Biochemist: The target is a caspase family p20 domain-containing protein from Pseudocrenilabrinae: MLPTEKELDRLRKEFVSRVSQKNLKQLLEALVTDGILNVTEESISKRVALLITNKTFDGYSTRHGAEKDEYEMHCMLADLGYDVVKCRNLTVKEIEEALQKFSKHPHLVHTDSVFVVIMSHGSLQGVCGTDCKPFEIENIYKSLNTQNCPALHNKPKVIIIQACRGGDFHSFIPEICLSFNATGHAALRGI

The starting minibinder is: MLDAEKVAELAIKYLDITEFFEESLTVDDDGNKFVTYKFRTKNGNKIKVKISGEDLFLIFEFLD

Predicted structure:
């Protein structure tokens, strides 16, 4: 039974809202292969990742499909060799606490890299907690930088943010994304 | 230092990037320098990639 044009369009829209998991996995494999130095059997065995998945919000729509997204991301990280610490439905304060706890994970001194993944509703500067408060992406890298997490010094820190616009009908499209004729010059950023 | 051009090349190869919008240099409150790429995929996805070679951060923001 062939799908209708409406069903094909729905499938295209679902695929557009998420990057292909196979393509993302291939990218991450290439980055790990090309980007990590001093890989050993011990450093591979000590790989850890943090995965935060927010589904249910106090004021925003439920992110239907969040469990499938969590499962697929978990499988991808595990296939890359990471032991995954999973958290669900965190407020902004709880996201901060999870990052602080992760930054003290005993494997970090031994590993060669980390992943931190947050999947939630989007905000202007990053993502939202389940309390619908904004969480700035800068706070993630401050938690993991050399000053605050010396165990990760000289080790790649990969941060993946999936920011979904919920049913409150607000646009998070940055004005910069509307400048499609940009050539990549820094002067264009100065507009 | 993490090679921002290599990261961008790999992202273009694997994520079906059709447009490169902007490259910018930003500095956070602690003085860390980030190179930022903004991409659009064939399917219309918007991706922001931020790279810091000093602290070896690679940040992918997948936007609707």
């Amino acid at each position: 039974m062939l799908p209708t044009e409406k069903e094909l369009d729905r499938l295209r829209k679902e695929f557009v809202s998420r990057v292909s998991q196979k393509n993302l996995k291939q990218l991450l494999e290439a980055l790990v292969t090309d980007g990590i130095l001093n890989v050993t059997e011990e450093s591979i065995s000590k790989r850890v990742a943090l995965l935060i998945t927010n589904k249910t919000f106090d004021g925003y729509s439920t992110r239907h499909g969040a469990e499938k997204d969590e499962y697929e991301m978990h499988c991808m990280l595990a296939d890359l060799g990471y032991d995954v610490v999973k958290c669900r439905n965190l407020t902004v304060k709880e996201i901060e606490e999870a990052l602080q706890k992760f930054s003290k994970h005993p494997h970090l001194v031994h590993t060669d890299s980390v992943f931190v993944v947050i999947m939630s509703h989007g905000s202007l500067q990053g993502v939202c907690g389940t309390d619908c408060k904004p969480f700035e992406i800068e706070n993630i890298y401050k938690s993991l930088n050399t000053q605050n997490c010396p165990a990760l010094h000289n080790k790649p820190k990969v941060i993946i943010i999936q920011a979904c616009r919920g049913g409150d009908f607000h646009s998070f499209i940055p004005e910069i994304c509307l400048s499609f004729n940009a050539t990549g010059h820094a002067a264009l950023r100065g507009i | 230092m993490l090679d921002a051009e290599k990261v961008a090349e790999l992202a273009i190869k694997y994520l079906d990037i059709t447009e490169f919008f902007e490259e910018s240099l930003t500095v956070d409150d602690d003085g860390n320098k980030f190179v930022t790429y903004k991409f659009r995929t064939k399917n219309g996805n918007k991706i922001k990639v931020k790279i810091s070679g000093e602290d070896l951060f690679l940040i992918f923001e997948f936007l609707d």

Structural biologist: Every structure and outcome here is a computed prediction rather than a measurement.

Biochemist: What happens if the binder changes asparagine 45 to arginine and phenylalanine 57 to aspartate?

Structural biologist: Predicted affinity decreases sharply, and the mutant cannot be placed reliably on the target. Asn45 only grazed target residues 17 to 19, while Phe57 lay against the target's Tyr141, Leu144, Asn145, Lys157 and Ile159. A charge on that largely hydrophobic patch may be costly, but either mutation could be responsible.

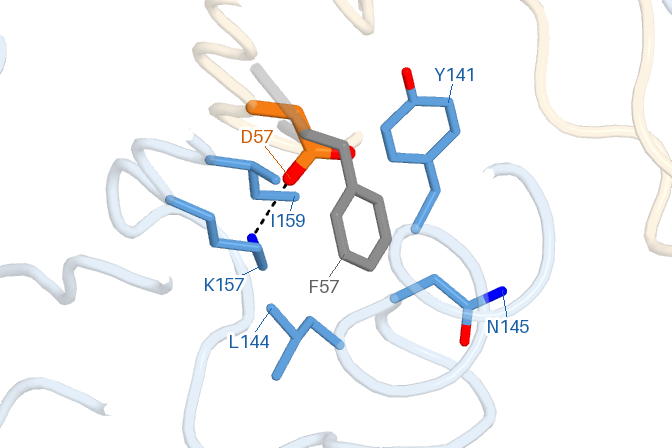
Phenylalanine 57 to aspartate near target Tyr141, Leu144 and Ile159, with the old side chain gray, the new one orange and target residues blue. In every panel, a dashed line is a polar contact in that particular model; the text follows the consensus of the predictions, so the two can differ.

Biochemist: What about aspartate 16 to isoleucine?

Structural biologist: This is a much poorer predicted binder. Asp16, in a loop, brushed target Asn23, and isoleucine finds no lasting partner. The binder repositions, its Leu15 and Phe60 leaving target Leu27 and its Leu58 leaving target Leu31. Perhaps aspartate shapes the loop that aligns these hydrophobic contacts.

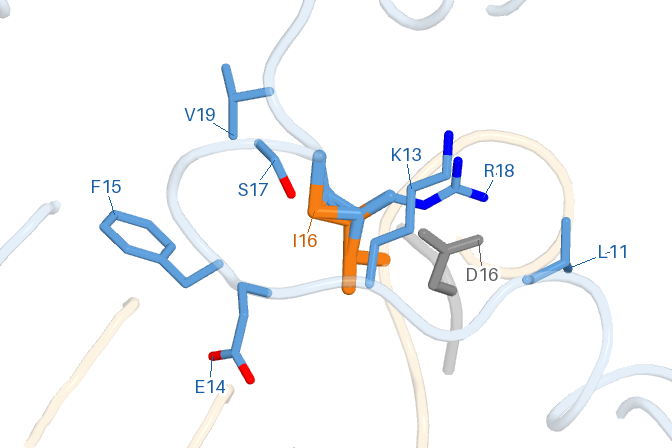
Aspartate 16 to isoleucine near target Glu14, Phe15 and Arg18, with the old binder overlaid on the new pose.

Biochemist: And next door, leucine 15 to isoleucine?

Structural biologist: Predicted affinity is lower. Leu15 rested on target Leu27, whereas isoleucine merely skims target Asn23 as the binder moves. Isoleucine branches closer to the backbone, so shape probably matters here as well as hydrophobicity.

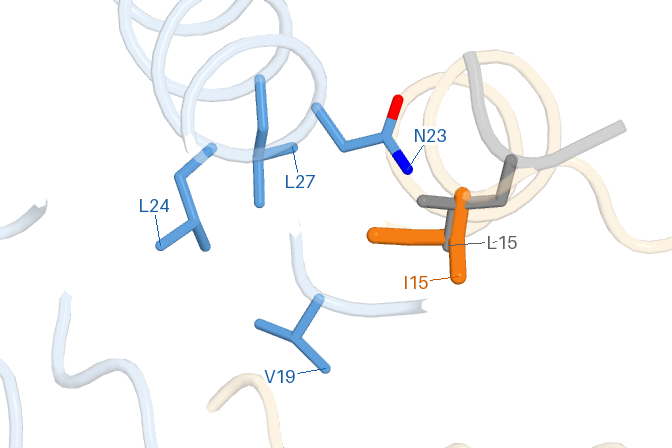
Leucine 15 to isoleucine, with target Asn23 and Leu27.

Biochemist: How does isoleucine 47 to serine fare?

Structural biologist: The modelled interaction gets weaker. Ile47, in the fourth strand, had slight contact with target Val19, which serine loses. The binder settles differently, breaking the salt bridge from its Asp29 to target Lys142. Isoleucine favors strands, so it may support the binder's sheet.

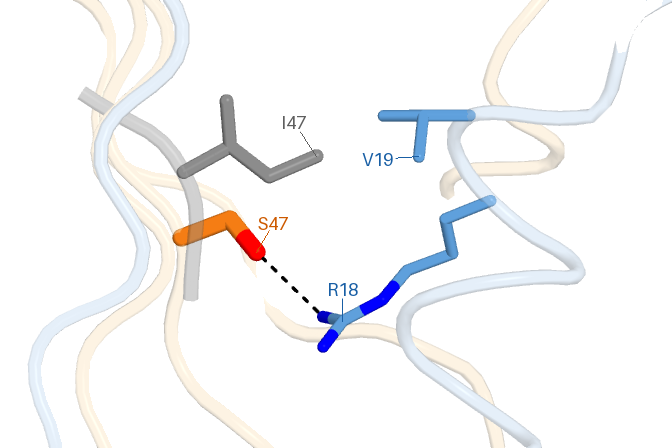
Isoleucine 47 to serine, with target Arg18 and Val19.

Biochemist: Suppose we combine phenylalanine 60 to tyrosine with aspartate 64 to serine?

Structural biologist: That is predicted to diminish binding greatly. Phe60 nestled among the target's Leu27, Leu31, Val158 and Ile160. Tyrosine keeps the backbone hydrogen bonds, but of those neighbors retains only Ile160. Ser64 touches target Cys164 as aspartate did. A hydroxyl in a greasy pocket is the likelier cause, though neither mutation appears alone.

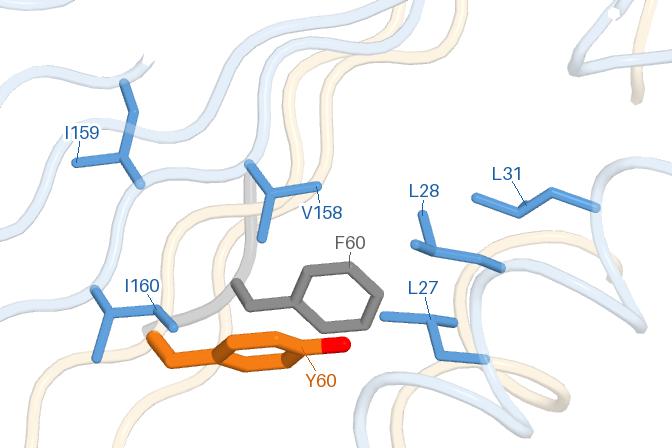
Phenylalanine 60 to tyrosine, with target Leu27, Leu31, Val158 and Ile160.

Biochemist: What does alanine 11 to phenylalanine do?

Structural biologist: Predicted affinity decreases. From the first helix, the ring presses on target Leu27, which alanine scarcely reached. However, binder Phe60 loses target Leu27 and Leu31, and binder Phe62 loses target Leu24. The added bulk seems to displace more valuable contacts.

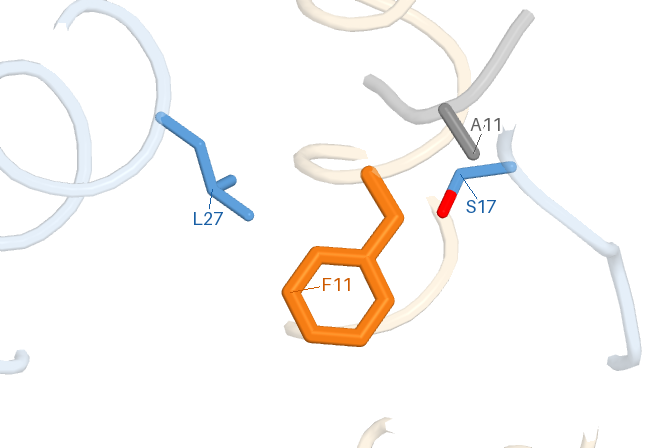
Alanine 11 to phenylalanine near target Ser17 and Leu27, with the old binder overlaid on the new pose.

Biochemist: And leucine 10 to methionine with leucine 15 to arginine?

Structural biologist: The mutant is a poorer predicted binder. Met10 trades the target's Ala30 and Leu31 for Leu27, which Arg15 abandons. Binder Tyr14 also stops resting on that target helix. Both replacements of Leu15 lose the Leu27 contact, suggesting leucine fits best, although methionine may share the blame here.

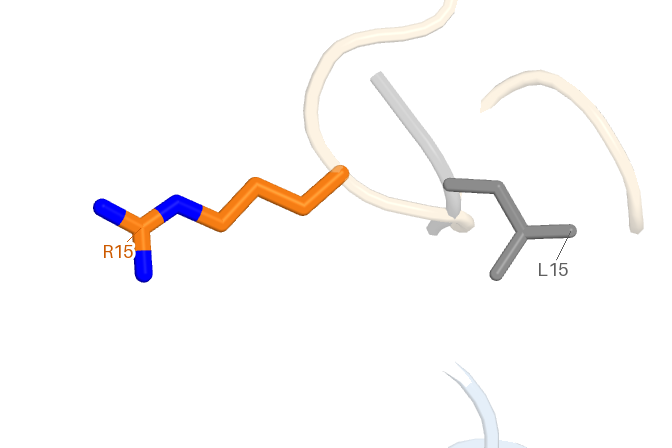
Leucine 15 to arginine, with the old binder overlaid on the new pose and no target residue near enough to draw.

Biochemist: What about leucine 56 to lysine?

Structural biologist: This is predicted to boost binding, and the mutant becomes the best design so far. Like leucine, lysine lies along the target's Asn154, Lys155 and Pro156 and pairs with the backbone of its Lys157. It adds hydrogen bonds to the side chain and backbone of Asn154. A long chain with a polar tip apparently suits this polar loop.

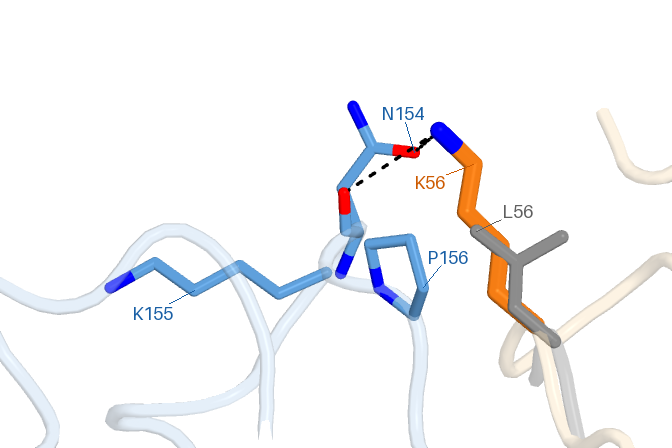
Leucine 56 to lysine, with target Asn154, Lys155 and Pro156.

Biochemist: With Lys56 in place, what does lysine 50 to arginine do?

Structural biologist: Predicted affinity increases, so Arg50 is kept too. Lysine, in the fourth strand, had no persistent partner, and arginine just reaches target Ile137 and Tyr141. Binder Phe21 also meets target Leu188. These modest changes don't clearly explain the gain.

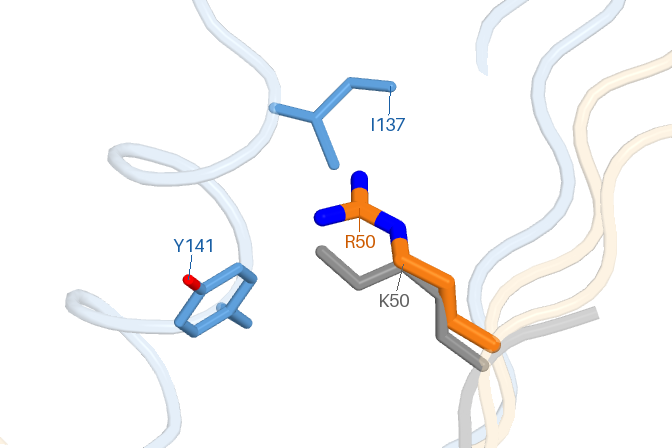
Lysine 50 to arginine, with target Ile137 and Tyr141.

Biochemist: And aspartate 28 to leucine?

Structural biologist: Predicted affinity is essentially unchanged, and Asp28 stays. Its hydrogen bond to target Tyr141 gives way to nonpolar contact. The binder's Asp30 and Asn32 now hydrogen-bond to that tyrosine, possibly compensating.

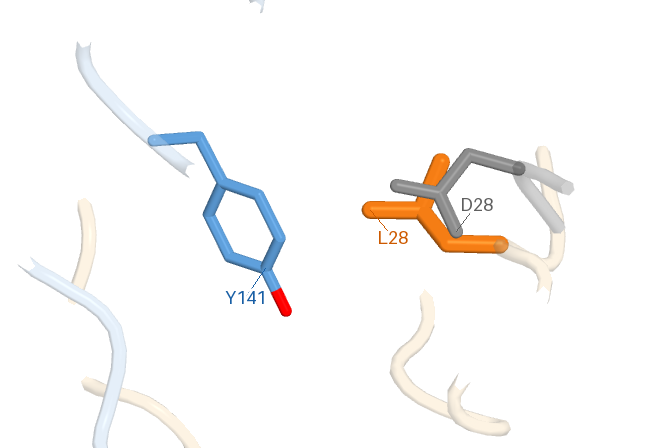
Aspartate 28 to leucine, with target Tyr141.

Biochemist: How about lysine 38 to arginine?

Structural biologist: The modelled interaction is about as strong as in the best design so far, which keeps its lysine. Neither side chain, in the third strand, engages the target consistently, so this conservative swap probably has little to alter.

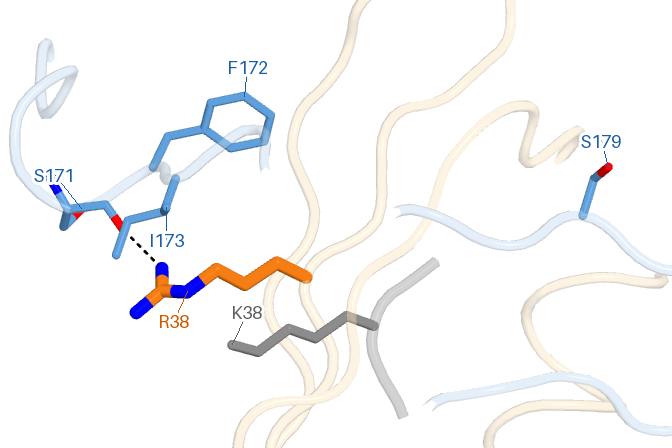
Lysine 38 to arginine, with target Ser171, Phe172 and Ile173.

Biochemist: What comes of lysine 46 to isoleucine?

Structural biologist: Predicted binding holds level, so the mutation is dropped. Lys46 sat near the similarly charged target Arg165, and isoleucine makes no stable contact. Any relief from repulsion may be small, or offset by binder Phe20 and Phe21 leaving target Ile191 and Leu188.

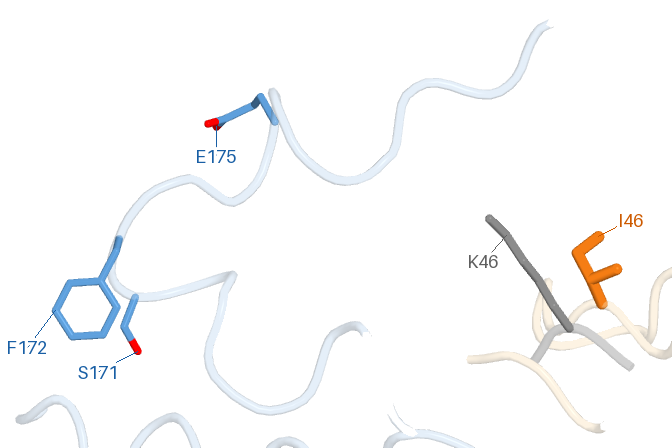
Lysine 46 to isoleucine, with target Ser171, Phe172 and Glu175.

Biochemist: And phenylalanine 57 to threonine?

Structural biologist: It is neither a better nor a poorer predicted binder, and Phe57 remains. Threonine only skims the target's Tyr141, Lys157 and Ile159, while binder Arg50 gains a salt bridge to target Glu138. The ring appears dispensable, so its loss alone is unlikely to explain the earlier aspartate mutant.

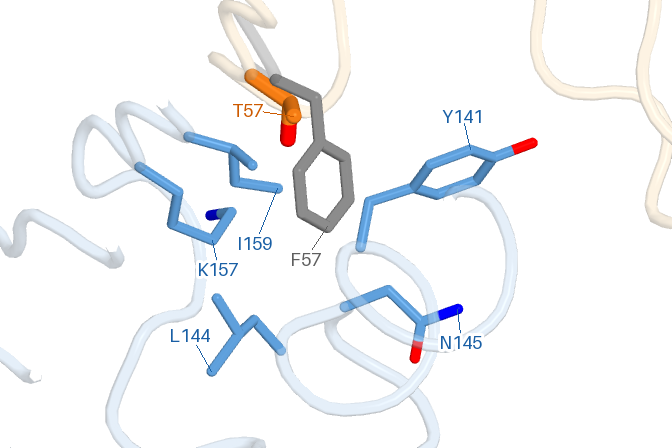
Phenylalanine 57 to threonine, with target Tyr141, Lys157 and Ile159.

Biochemist: What if lysine 48 to arginine accompanies phenylalanine 57 to isoleucine?

Structural biologist: The modelled interaction gets stronger, and both mutations carry forward. Lys48 had no regular partner, whereas arginine forms a salt bridge with target Asp168. Ile57 keeps only target Tyr141 from phenylalanine's contacts, but its branched shape suits a strand. The salt bridge is a plausible source of the gain, though the two effects can't be separated.

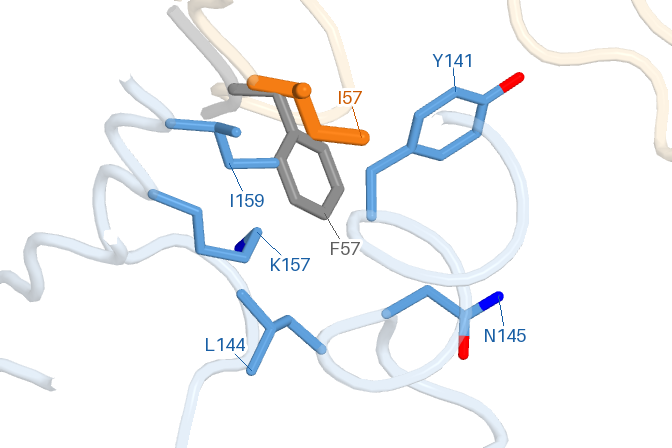
Phenylalanine 57 to isoleucine, with target Tyr141, Leu144 and Ile159.

Biochemist: And isoleucine 59 to serine?

Structural biologist: Predicted affinity is far lower, so Ile59 stays. It sat against the target's Ile137, Tyr141 and Ile159. Serine hydrogen-bonds to the tyrosine but loses both isoleucines, and binder Leu58 slips off target Val158. New polar contacts apparently cannot replace this hydrophobic fit.

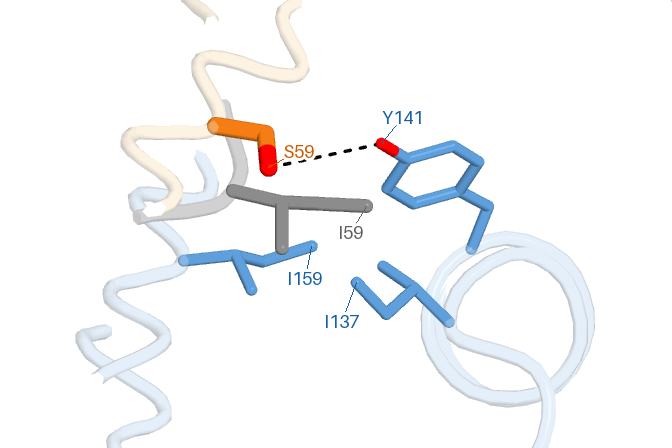
Isoleucine 59 to serine, with target Ile137, Tyr141 and Ile159.

Biochemist: Which design comes out best overall?

Structural biologist: The one carrying Arg48, Arg50, Lys56 and Ile57. Its interface is modelled with confidence, and its predicted affinity is much higher than at the start: MLDAEKVAELAIKYLDITEFFEESLTVDDDGNKFVTYKFRTKNGNKIRVRISGEDKILIFEFLD

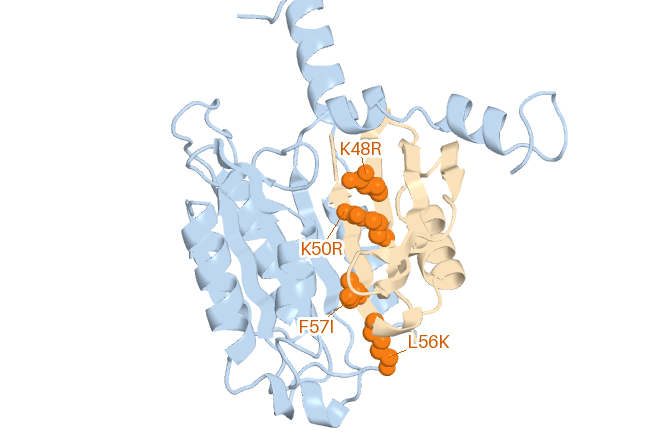
The final complex, with the target pale blue, the binder pale orange and the changed side chains as orange spheres.

Biochemist: So what does this target want from a binder?

Structural biologist: The predictions favor a strand, binder residues 56 to 62, that pairs with the backbone of target residues 157 to 163. It needs hydrophobic side chains on both faces: the binder's Leu58, Phe60 and Phe62 toward the target's Leu24, Leu27 and Leu31, and binder Ile59 toward target Ile137 and Tyr141. The binder's Leu10, Tyr14 and Leu15 cover the target helix around Leu27.

Around that core, the predictions favor binder Lys56 reaching target Asn154, arginine at binder position 50, and binder Arg48, facing target Asp168, together with Ile57. They argue against bulk at binder position 11, serine at 47 or 59, and isoleucine at 15 or 16. Aspartate at 57 and tyrosine at 60 are also suspect, though each appears only alongside another mutation.